# Designing a minibinder for a bacterial general stress protein

The target was a bacterial general stress protein containing an FMN-binding split barrel domain.

Target sequence: MDREVVLKKIKEIMKESRIGVLSTSQDNVPDSRYMIFYDQEFDLYTKTSRDSLKIEEIEKNPIAHILLGYDDTKNHSFLEIYANLEVTEDPDVIDWIWEEQDKSFFQSKSDPKLCVIRAIPTSIKLMNSDSEDGPQLVEFD

Starting binder: SELEKEFEKLIILIIDQISVDPPKDNDKIRKAISEAKELVKILPGKASFLSSVEAEANRKMAQN

Structure prediction before any mutation:
């Protein structure tokens, strides 16, 4: 499949899919959890508490995988995303990602416990595409 | 559909609650799971996904 066609399908899935599985590892021990993701370009963002185990794992090993858009009810395209994670303190990102319901967990956008994670893809596989060649891989610089 | 949108809202509520460790409000989680279970009786193919989310939620709540 052509790279531009694959990238367009990736963007469509990122735009339509909020719920994903973030996988991280520490000392060769993987751990996974459901997260809510927000997209800008090909980057994914999510919110958590700095007290969570996920933040400690990121500080030690930023390599991660995100499963996004999987739906076992039909033969849907979905993404396997290989990424590097970073914690962002960019106030424009924080303003953009902040939602009213976050007040249940954090005092404000400025709460020191609020942690926004940016996932920067290194490669993405488009799974269950229309291609007869199977998964379509896109590399990122 | 309206029912699929309602289901997704319940799932997002559960995931938001268990994204902080430990969860802030276990009763809210249990209520959302119960409501989602009613929806999967009439939404085709959502039961396995809900079961996976429920398992993660139960694990997180048990750590309290």
């Amino acid at each position: 499949m052509d790279r531009e066609v694959v990238l367009k399908k990736i963007k469509e899935i990122m735009k339509e899919s909020r719920i994903g599985v973030l996988s991280t590892s520490q000392d060769n021990v993987p751990d996974s959890r459901y997260m809510i993701f927000y997209d800008q370009e090909f980057d994914l963002y999510t919110k958590t508490s700095r007290d969570s185990l996920k933040i400690e794992e990121i500080e030690k090993n930023p390599i991660a995988h995100i499963l996004l858009g999987y739906d076992d009810t039909k033969n849907h395209s979905f993404l396997e995303i290989y990424a590097n994670l970073e914690v962002t303190e960019d106030p424009d990102v924080i303003d953009w990602i902040w939602e009213e319901q976050d007040k249940s967990f954090f005092q404000s956008k400025s709460d020191p416990k609020l942690c926004v994670i940016r996932a920067i893809p290194t490669s993405i596989k488009l799974m269950n595409s229309d291609s007869e060649d199977g998964p379509q891989l896109v590399e990122f610089d | 559909s309206e029912l699929e949108k309602e289901f997704e809202k319940l799932i997002i509520l559960i995931i938001d609650q268990i994204s902080v460790d430990p969860p802030k409000d276990n009763d809210k989680i249990r209520k959302a799971i119960s409501e989602a279970k009613e929806l999967v009786k009439i939404l085709p193919g959502k039961a396995s996904f809900l079961s996976s989310v429920e398992a993660e939620a139960n694990r997180k709540m048990a750590q309290n």

Every structure and binding outcome described here was computed, not measured.

## The binder's first and third helices

The first variant changed binder Gln17 to Tyr and Glu56 to Leu, and the result was a steep decline in predicted binding. Gln17, in helix 1, had rested on target Phe105. Glu56, in helix 3, had lain against target Arg33 and Tyr34 and hydrogen-bonded to the latter's backbone, which a leucine side chain cannot do. The variant could not be placed reliably on the target, and the starting design remained the incumbent.

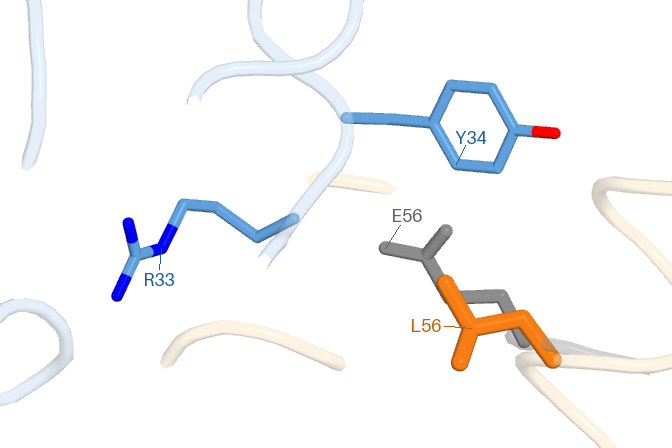
Glu56 to Leu, with the old side chain gray, the new one orange, and target Arg33 and Tyr34 blue. Dashes in these pictures mark polar contacts in a single prediction; a bond that most other predictions lack is treated as absent in the text.

In the model, Glu8 to Lys with Lys46 to Leu left the binder much worse at binding, with no dependable pose. Glu8, in helix 1, had only grazed target Ile19, whereas Lys46, in helix 3, had formed a salt bridge with target Asp71. Losing that charge pair was a plausible cause, though the reversed charge at position 8 may also have mattered.

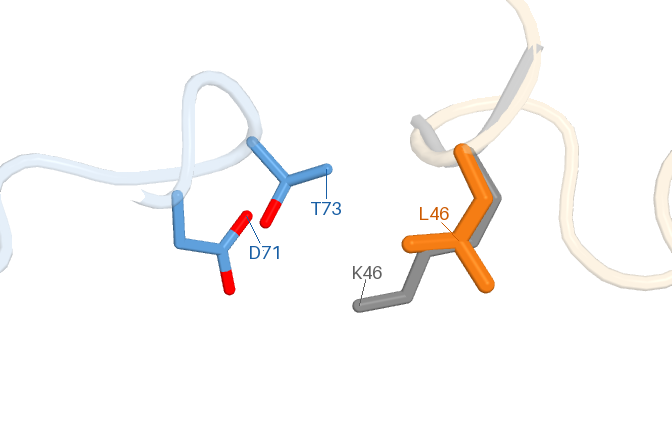
Lys46 to Leu, overlaid on the incumbent's pose beside target Asp71 and Thr73.

With binder Ser52 to Arg and Glu56 to Lys, modelled binding dropped sharply. Both original helix 3 residues had hydrogen-bonded to target Tyr34. No trustworthy pose emerged, but two long, positive side chains probably suited the neighborhood of target Arg33 poorly.

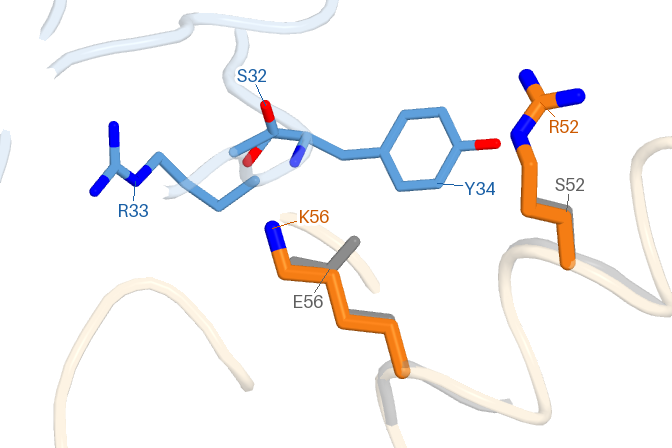
Ser52 to Arg and Glu56 to Lys, overlaid on the incumbent's pose with target Ser32, Arg33 and Tyr34.

The variant carrying Asp16 to Gln and Ser52 to Asp was expected to bind far less tightly than the incumbent. Asp16, in helix 1, had touched target Phe105, and the new contacts were too uncertain to read. Aspartate may have been a poor substitute for a small, neutral hydroxyl beside target Tyr34.

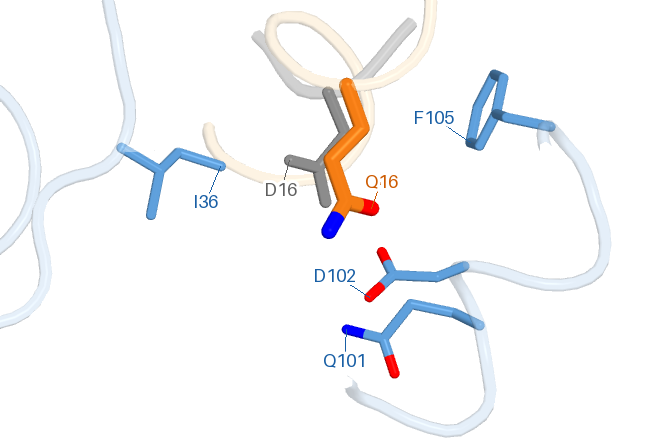
Asp16 to Gln among target Ile36, Gln101, Asp102 and Phe105.

## The end of helix 1 and the face of helix 3

Introducing binder Ser19 to Thr and Val20 to Leu improved predicted binding. At the end of helix 1, Ser19 had made a backbone hydrogen bond to target Thr48, whereas Thr19 packed against that residue and target Met35. Leu20 kept valine's contact with target Phe105 and also reached Phe106. Each replacement added a carbon, and together they probably buried more nonpolar surface. Both were carried forward.

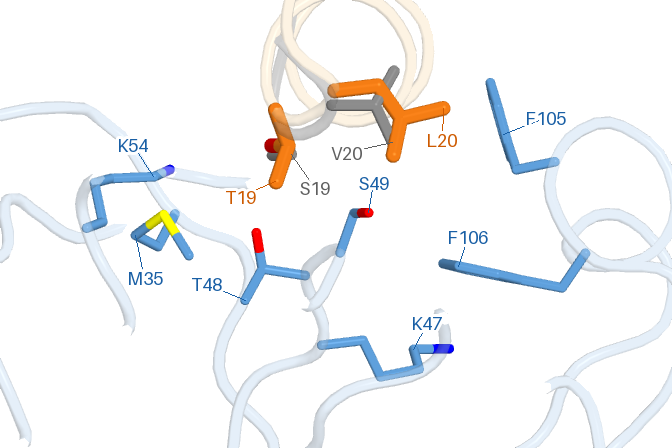
Ser19 to Thr and Val20 to Leu near target Met35, Thr48, Phe105 and Phe106.

Binder Ser52 to Phe with Glu56 to Arg appeared, in the model, to bind far worse than this new incumbent. Ser52 had hydrogen-bonded to target Tyr34, and Glu56 had leaned on target Arg33. With no credible pose to inspect, crowding by the ring and repulsion between the arginines remained only possibilities.

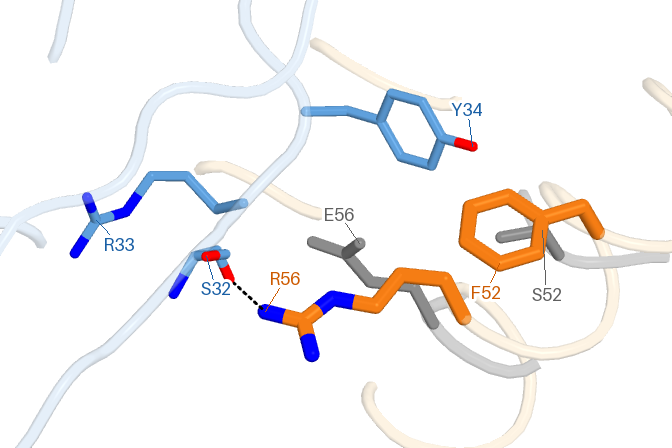
Ser52 to Phe and Glu56 to Arg beside target Ser32, Arg33 and Tyr34.

With Asp16 to Glu and Ile18 to Leu, both in helix 1, computed binding rose greatly. Glu16 still lay on target Phe105, though it approached the like charges of target Glu99 and Asp102. Leu18 brushed target Ser52, where isoleucine had made no lasting contact. Nearby, binder Thr19 gained backbone hydrogen bonds to target Thr48 and Ser49, and binder Leu20 reached target Lys47. The benefit may therefore have come from a better-seated helix end. This variant became the incumbent.

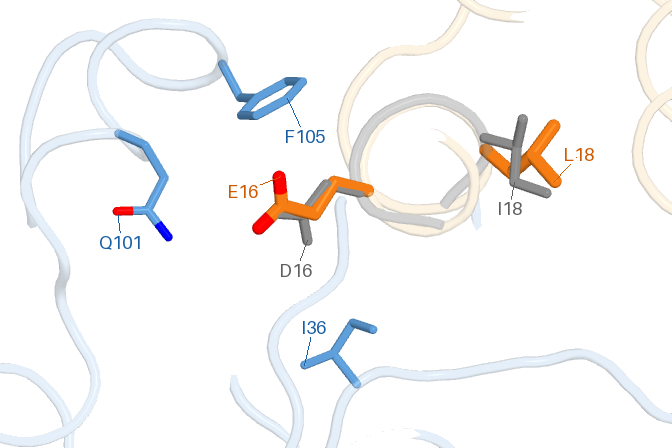
Asp16 to Glu and Ile18 to Leu, with target Ile36, Gln101 and Phe105.

The variant with Asp21 to Asn and Asn26 to Glu was predicted to bind about as well as the incumbent, and was not kept. In the loop after helix 1, position 21 traded contact with target Phe105 for packing and a backbone hydrogen bond at target Ser52. Position 26, in helix 2, had no steady partner either way. Binder Lys24 gained a hydrogen bond to the backbone of target Phe105, but Thr19 and Leu20 lost some contacts, so the effects may have cancelled.

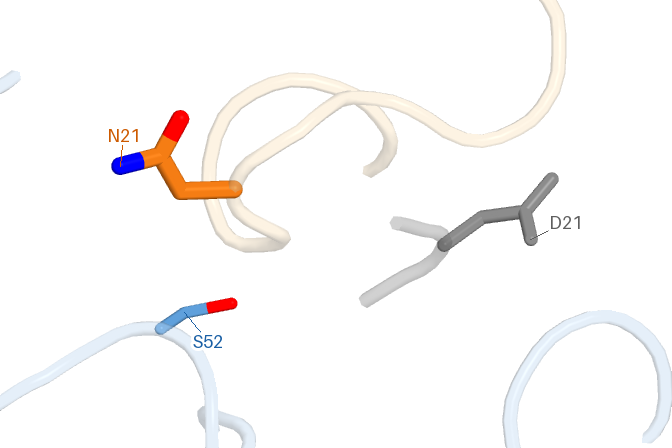
Asp21 to Asn beside target Ser52, with the earlier binder overlaid on the new pose.

Introducing Thr19 to Ser and Glu56 to Arg brought a large fall in predicted binding and left the pose unresolved. Serine lacks the methyl group that may have helped Thr19 pack against target Met35. Yet the starting design had docked with serine there, which made arginine the likelier cause: it removed glutamate's hydrogen-bond acceptor and put positive charge near target Arg33.

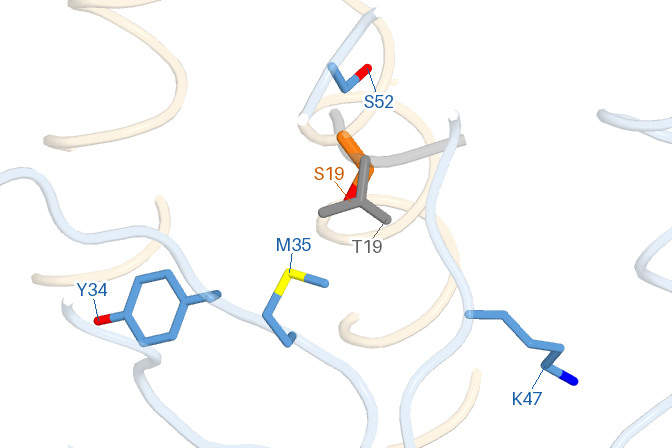
Thr19 to Ser with target Tyr34, Met35, Lys47 and Ser52.

## The surfaces around target Tyr34 and Phe105

In the model, Phe49 to Trp with Lys60 to Leu, both in helix 3, made binding much worse. Phe49 had packed against target Tyr34, but tryptophan lay against target Ile19 instead. Position 60 lost its faint touch on target Arg33. Binder Ser52 and Glu56 both lost their hydrogen bonds to target Tyr34, suggesting that the larger ring had disturbed the helix's fit.

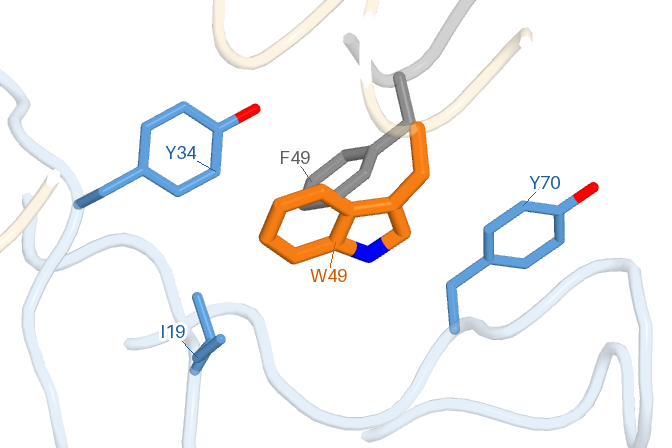
Phe49 to Trp among target Ile19, Tyr34 and Tyr70.

With Leu18 to Ala and Lys60 to Gln, modelled binding fell a long way. The direct losses, glancing contacts with target Ser52 and Arg33, hardly explained this. However, binder Thr19 also lost its packing against target Met35 and its bond to target Thr48, so Leu18 may have supported the helix end indirectly.

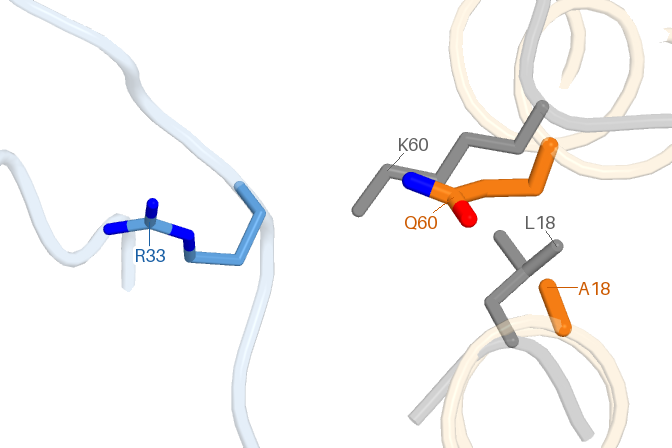
Leu18 to Ala and Lys60 to Gln, with target Arg33.

The variant combining Leu20 to Phe and Asp21 to Leu was expected to bind less tightly than the incumbent. Phe20 reached the same target residues as leucine, while Leu21 gave up target Phe105 and only skimmed target Ser52. Binder Thr19 now packed against target Thr48 but lost its backbone bonds to target Thr48 and Ser49, perhaps displaced by the added bulk.

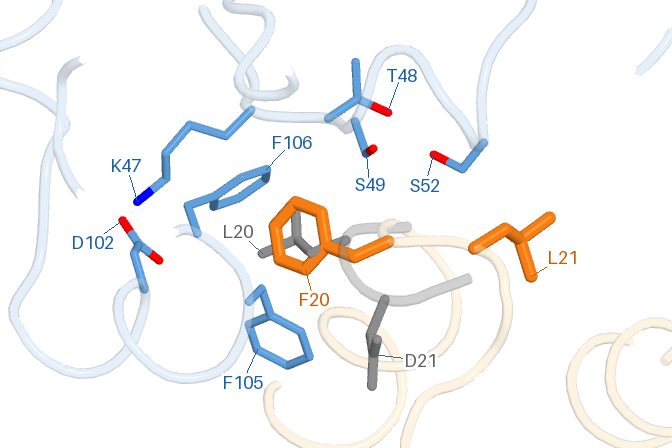
Leu20 to Phe and Asp21 to Leu near target Lys47, Thr48, Ser49, Ser52, Phe105 and Phe106.

Introducing binder Ile12 to Thr and Ser52 to Met caused a severe decline in predicted binding, without a reliable placement. Ile12, in helix 1, had covered target Ile19 and Ile36, a hydrophobic patch that probably suited the smaller, polar threonine less well. Methionine also removed the hydroxyl that had bonded to target Tyr34, so either replacement could have been responsible.

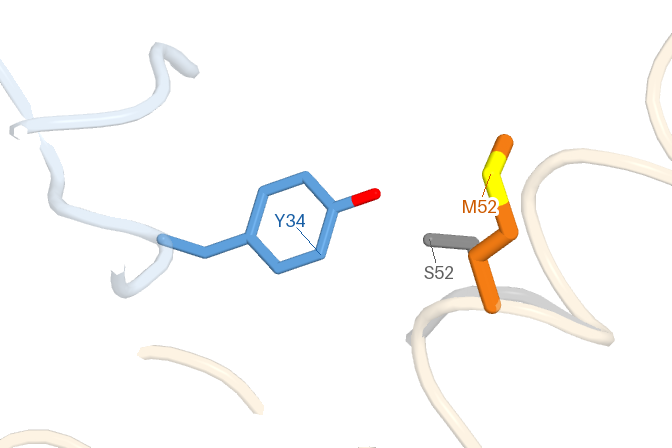
Ser52 to Met, overlaid on the incumbent's pose beside target Tyr34.

Binder Lys24 to Leu with Ser52 to Met appeared to leave modelled binding far weaker. Loop position 24 had no stable target contact before or after. Met52 merely grazed target Tyr34, where serine had both packed and hydrogen-bonded. Every replacement of this serine had accompanied a large loss, suggesting a need for a small, neutral hydroxyl, although none was tested alone.

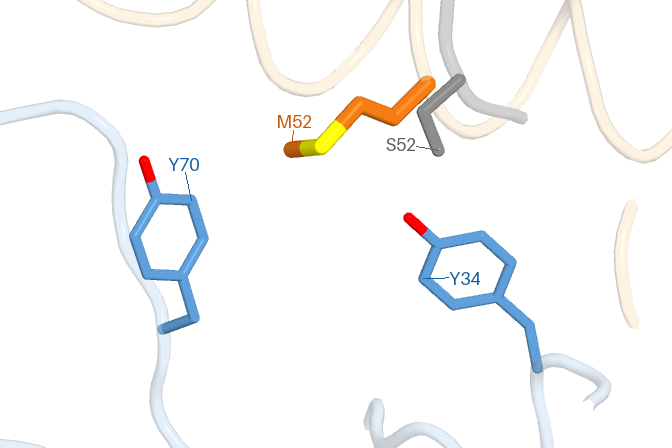
Ser52 to Met with target Tyr34 and Tyr70.

With Leu20 to Ile and Phe49 to Tyr, computed binding dropped. Isoleucine, which branches closer to the backbone, retained target Phe105 but no longer reached target Lys47, Thr48 or Phe106. Tyr49 made only light contact with target Ile19, Tyr34 and Asp72, where phenylalanine had packed against Tyr34. Looser packing at either site could have explained the result.

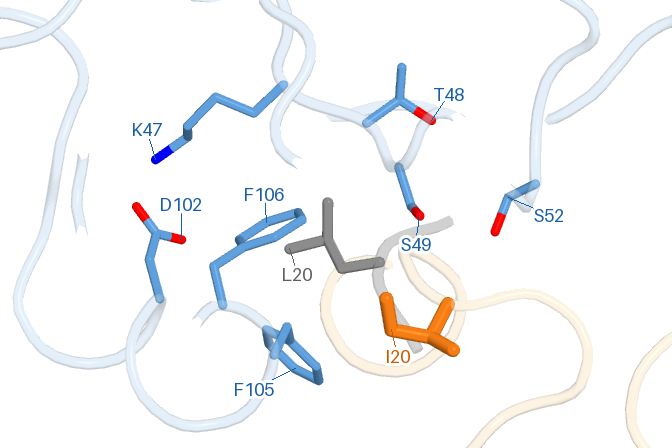
Leu20 to Ile near target Lys47, Thr48, Phe105 and Phe106.

## The loop after helix 1

The variant with Asp21 to Asn and Lys24 to Pro was predicted to bind more tightly than the incumbent, and replaced it. The contacts at these positions did not explain why: Asn21 rested on target Phe105 as aspartate had, and position 24 still had no steady partner. Proline may have stiffened the loop, and asparagine removed a negative charge near an acidic part of the target. Asn21 had brought no gain when paired with Glu26, but neither variant isolated its effect.

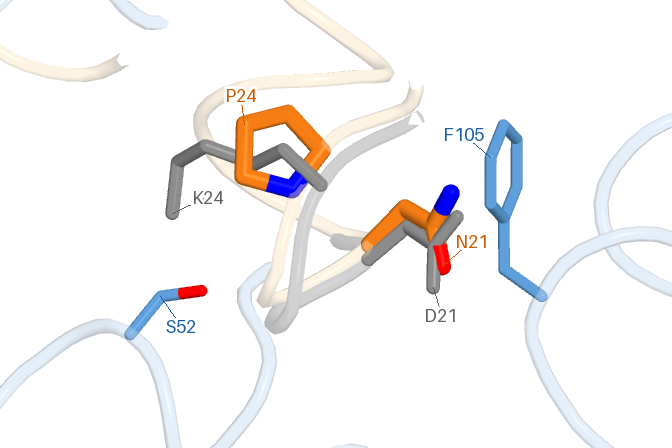
Asp21 to Asn and Lys24 to Pro, with target Ser52 and Phe105.

## The interface as a whole

That variant was the best overall, with a confidently modelled interface and far better predicted binding than the start. It carried Asp16 to Glu, Ile18 to Leu, Ser19 to Thr, Val20 to Leu, Asp21 to Asn and Lys24 to Pro.

Final binder: SELEKEFEKLIILIIEQLTLNPPPDNDKIRKAISEAKELVKILPGKASFLSSVEAEANRKMAQN

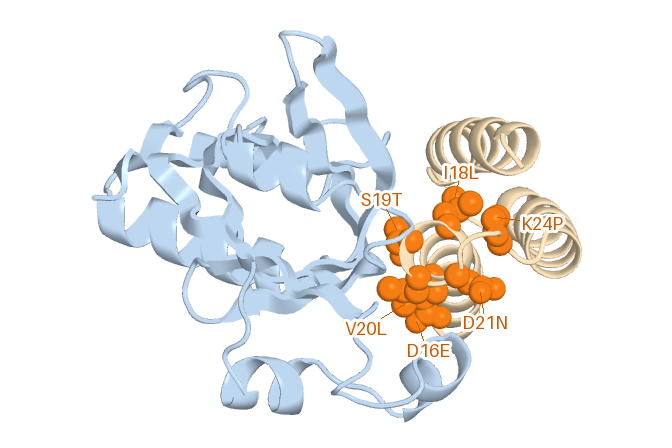
The final complex, with the target pale blue, the binder pale orange and the side chains that differ from the start as orange spheres.

Because replacements came in pairs, preferences at single positions remained inferences. Along helix 1, the favored design kept hydrophobic Ile11, Ile12 and Ile15 over the patch formed by target Ile19, Tyr34, Met35 and Ile36. The predictions favored Glu16, which finally hydrogen-bonded to target Gln101, together with Leu18. They also favored a compact Thr19, packed against target Met35 with backbone bonds to target Thr48, Ser49 and Ser52, and a Leu20 long enough to reach target Phe105 and Phe106. Neutral Asn21 and rigid Pro24 suited the following loop.

Along helix 3, the predictions favored the original side chains: positive Lys46 opposite target Asp71, and aromatic Phe49, small polar Ser52, nonpolar Val53 and acidic Glu56 around target Tyr34. They argued against bulk or charge at binder position 52, positive or hydrophobic residues at 56, larger rings at 49, a polar residue at 12, loss of the charge at 46, and changes that loosened the backbone bonds of Thr19.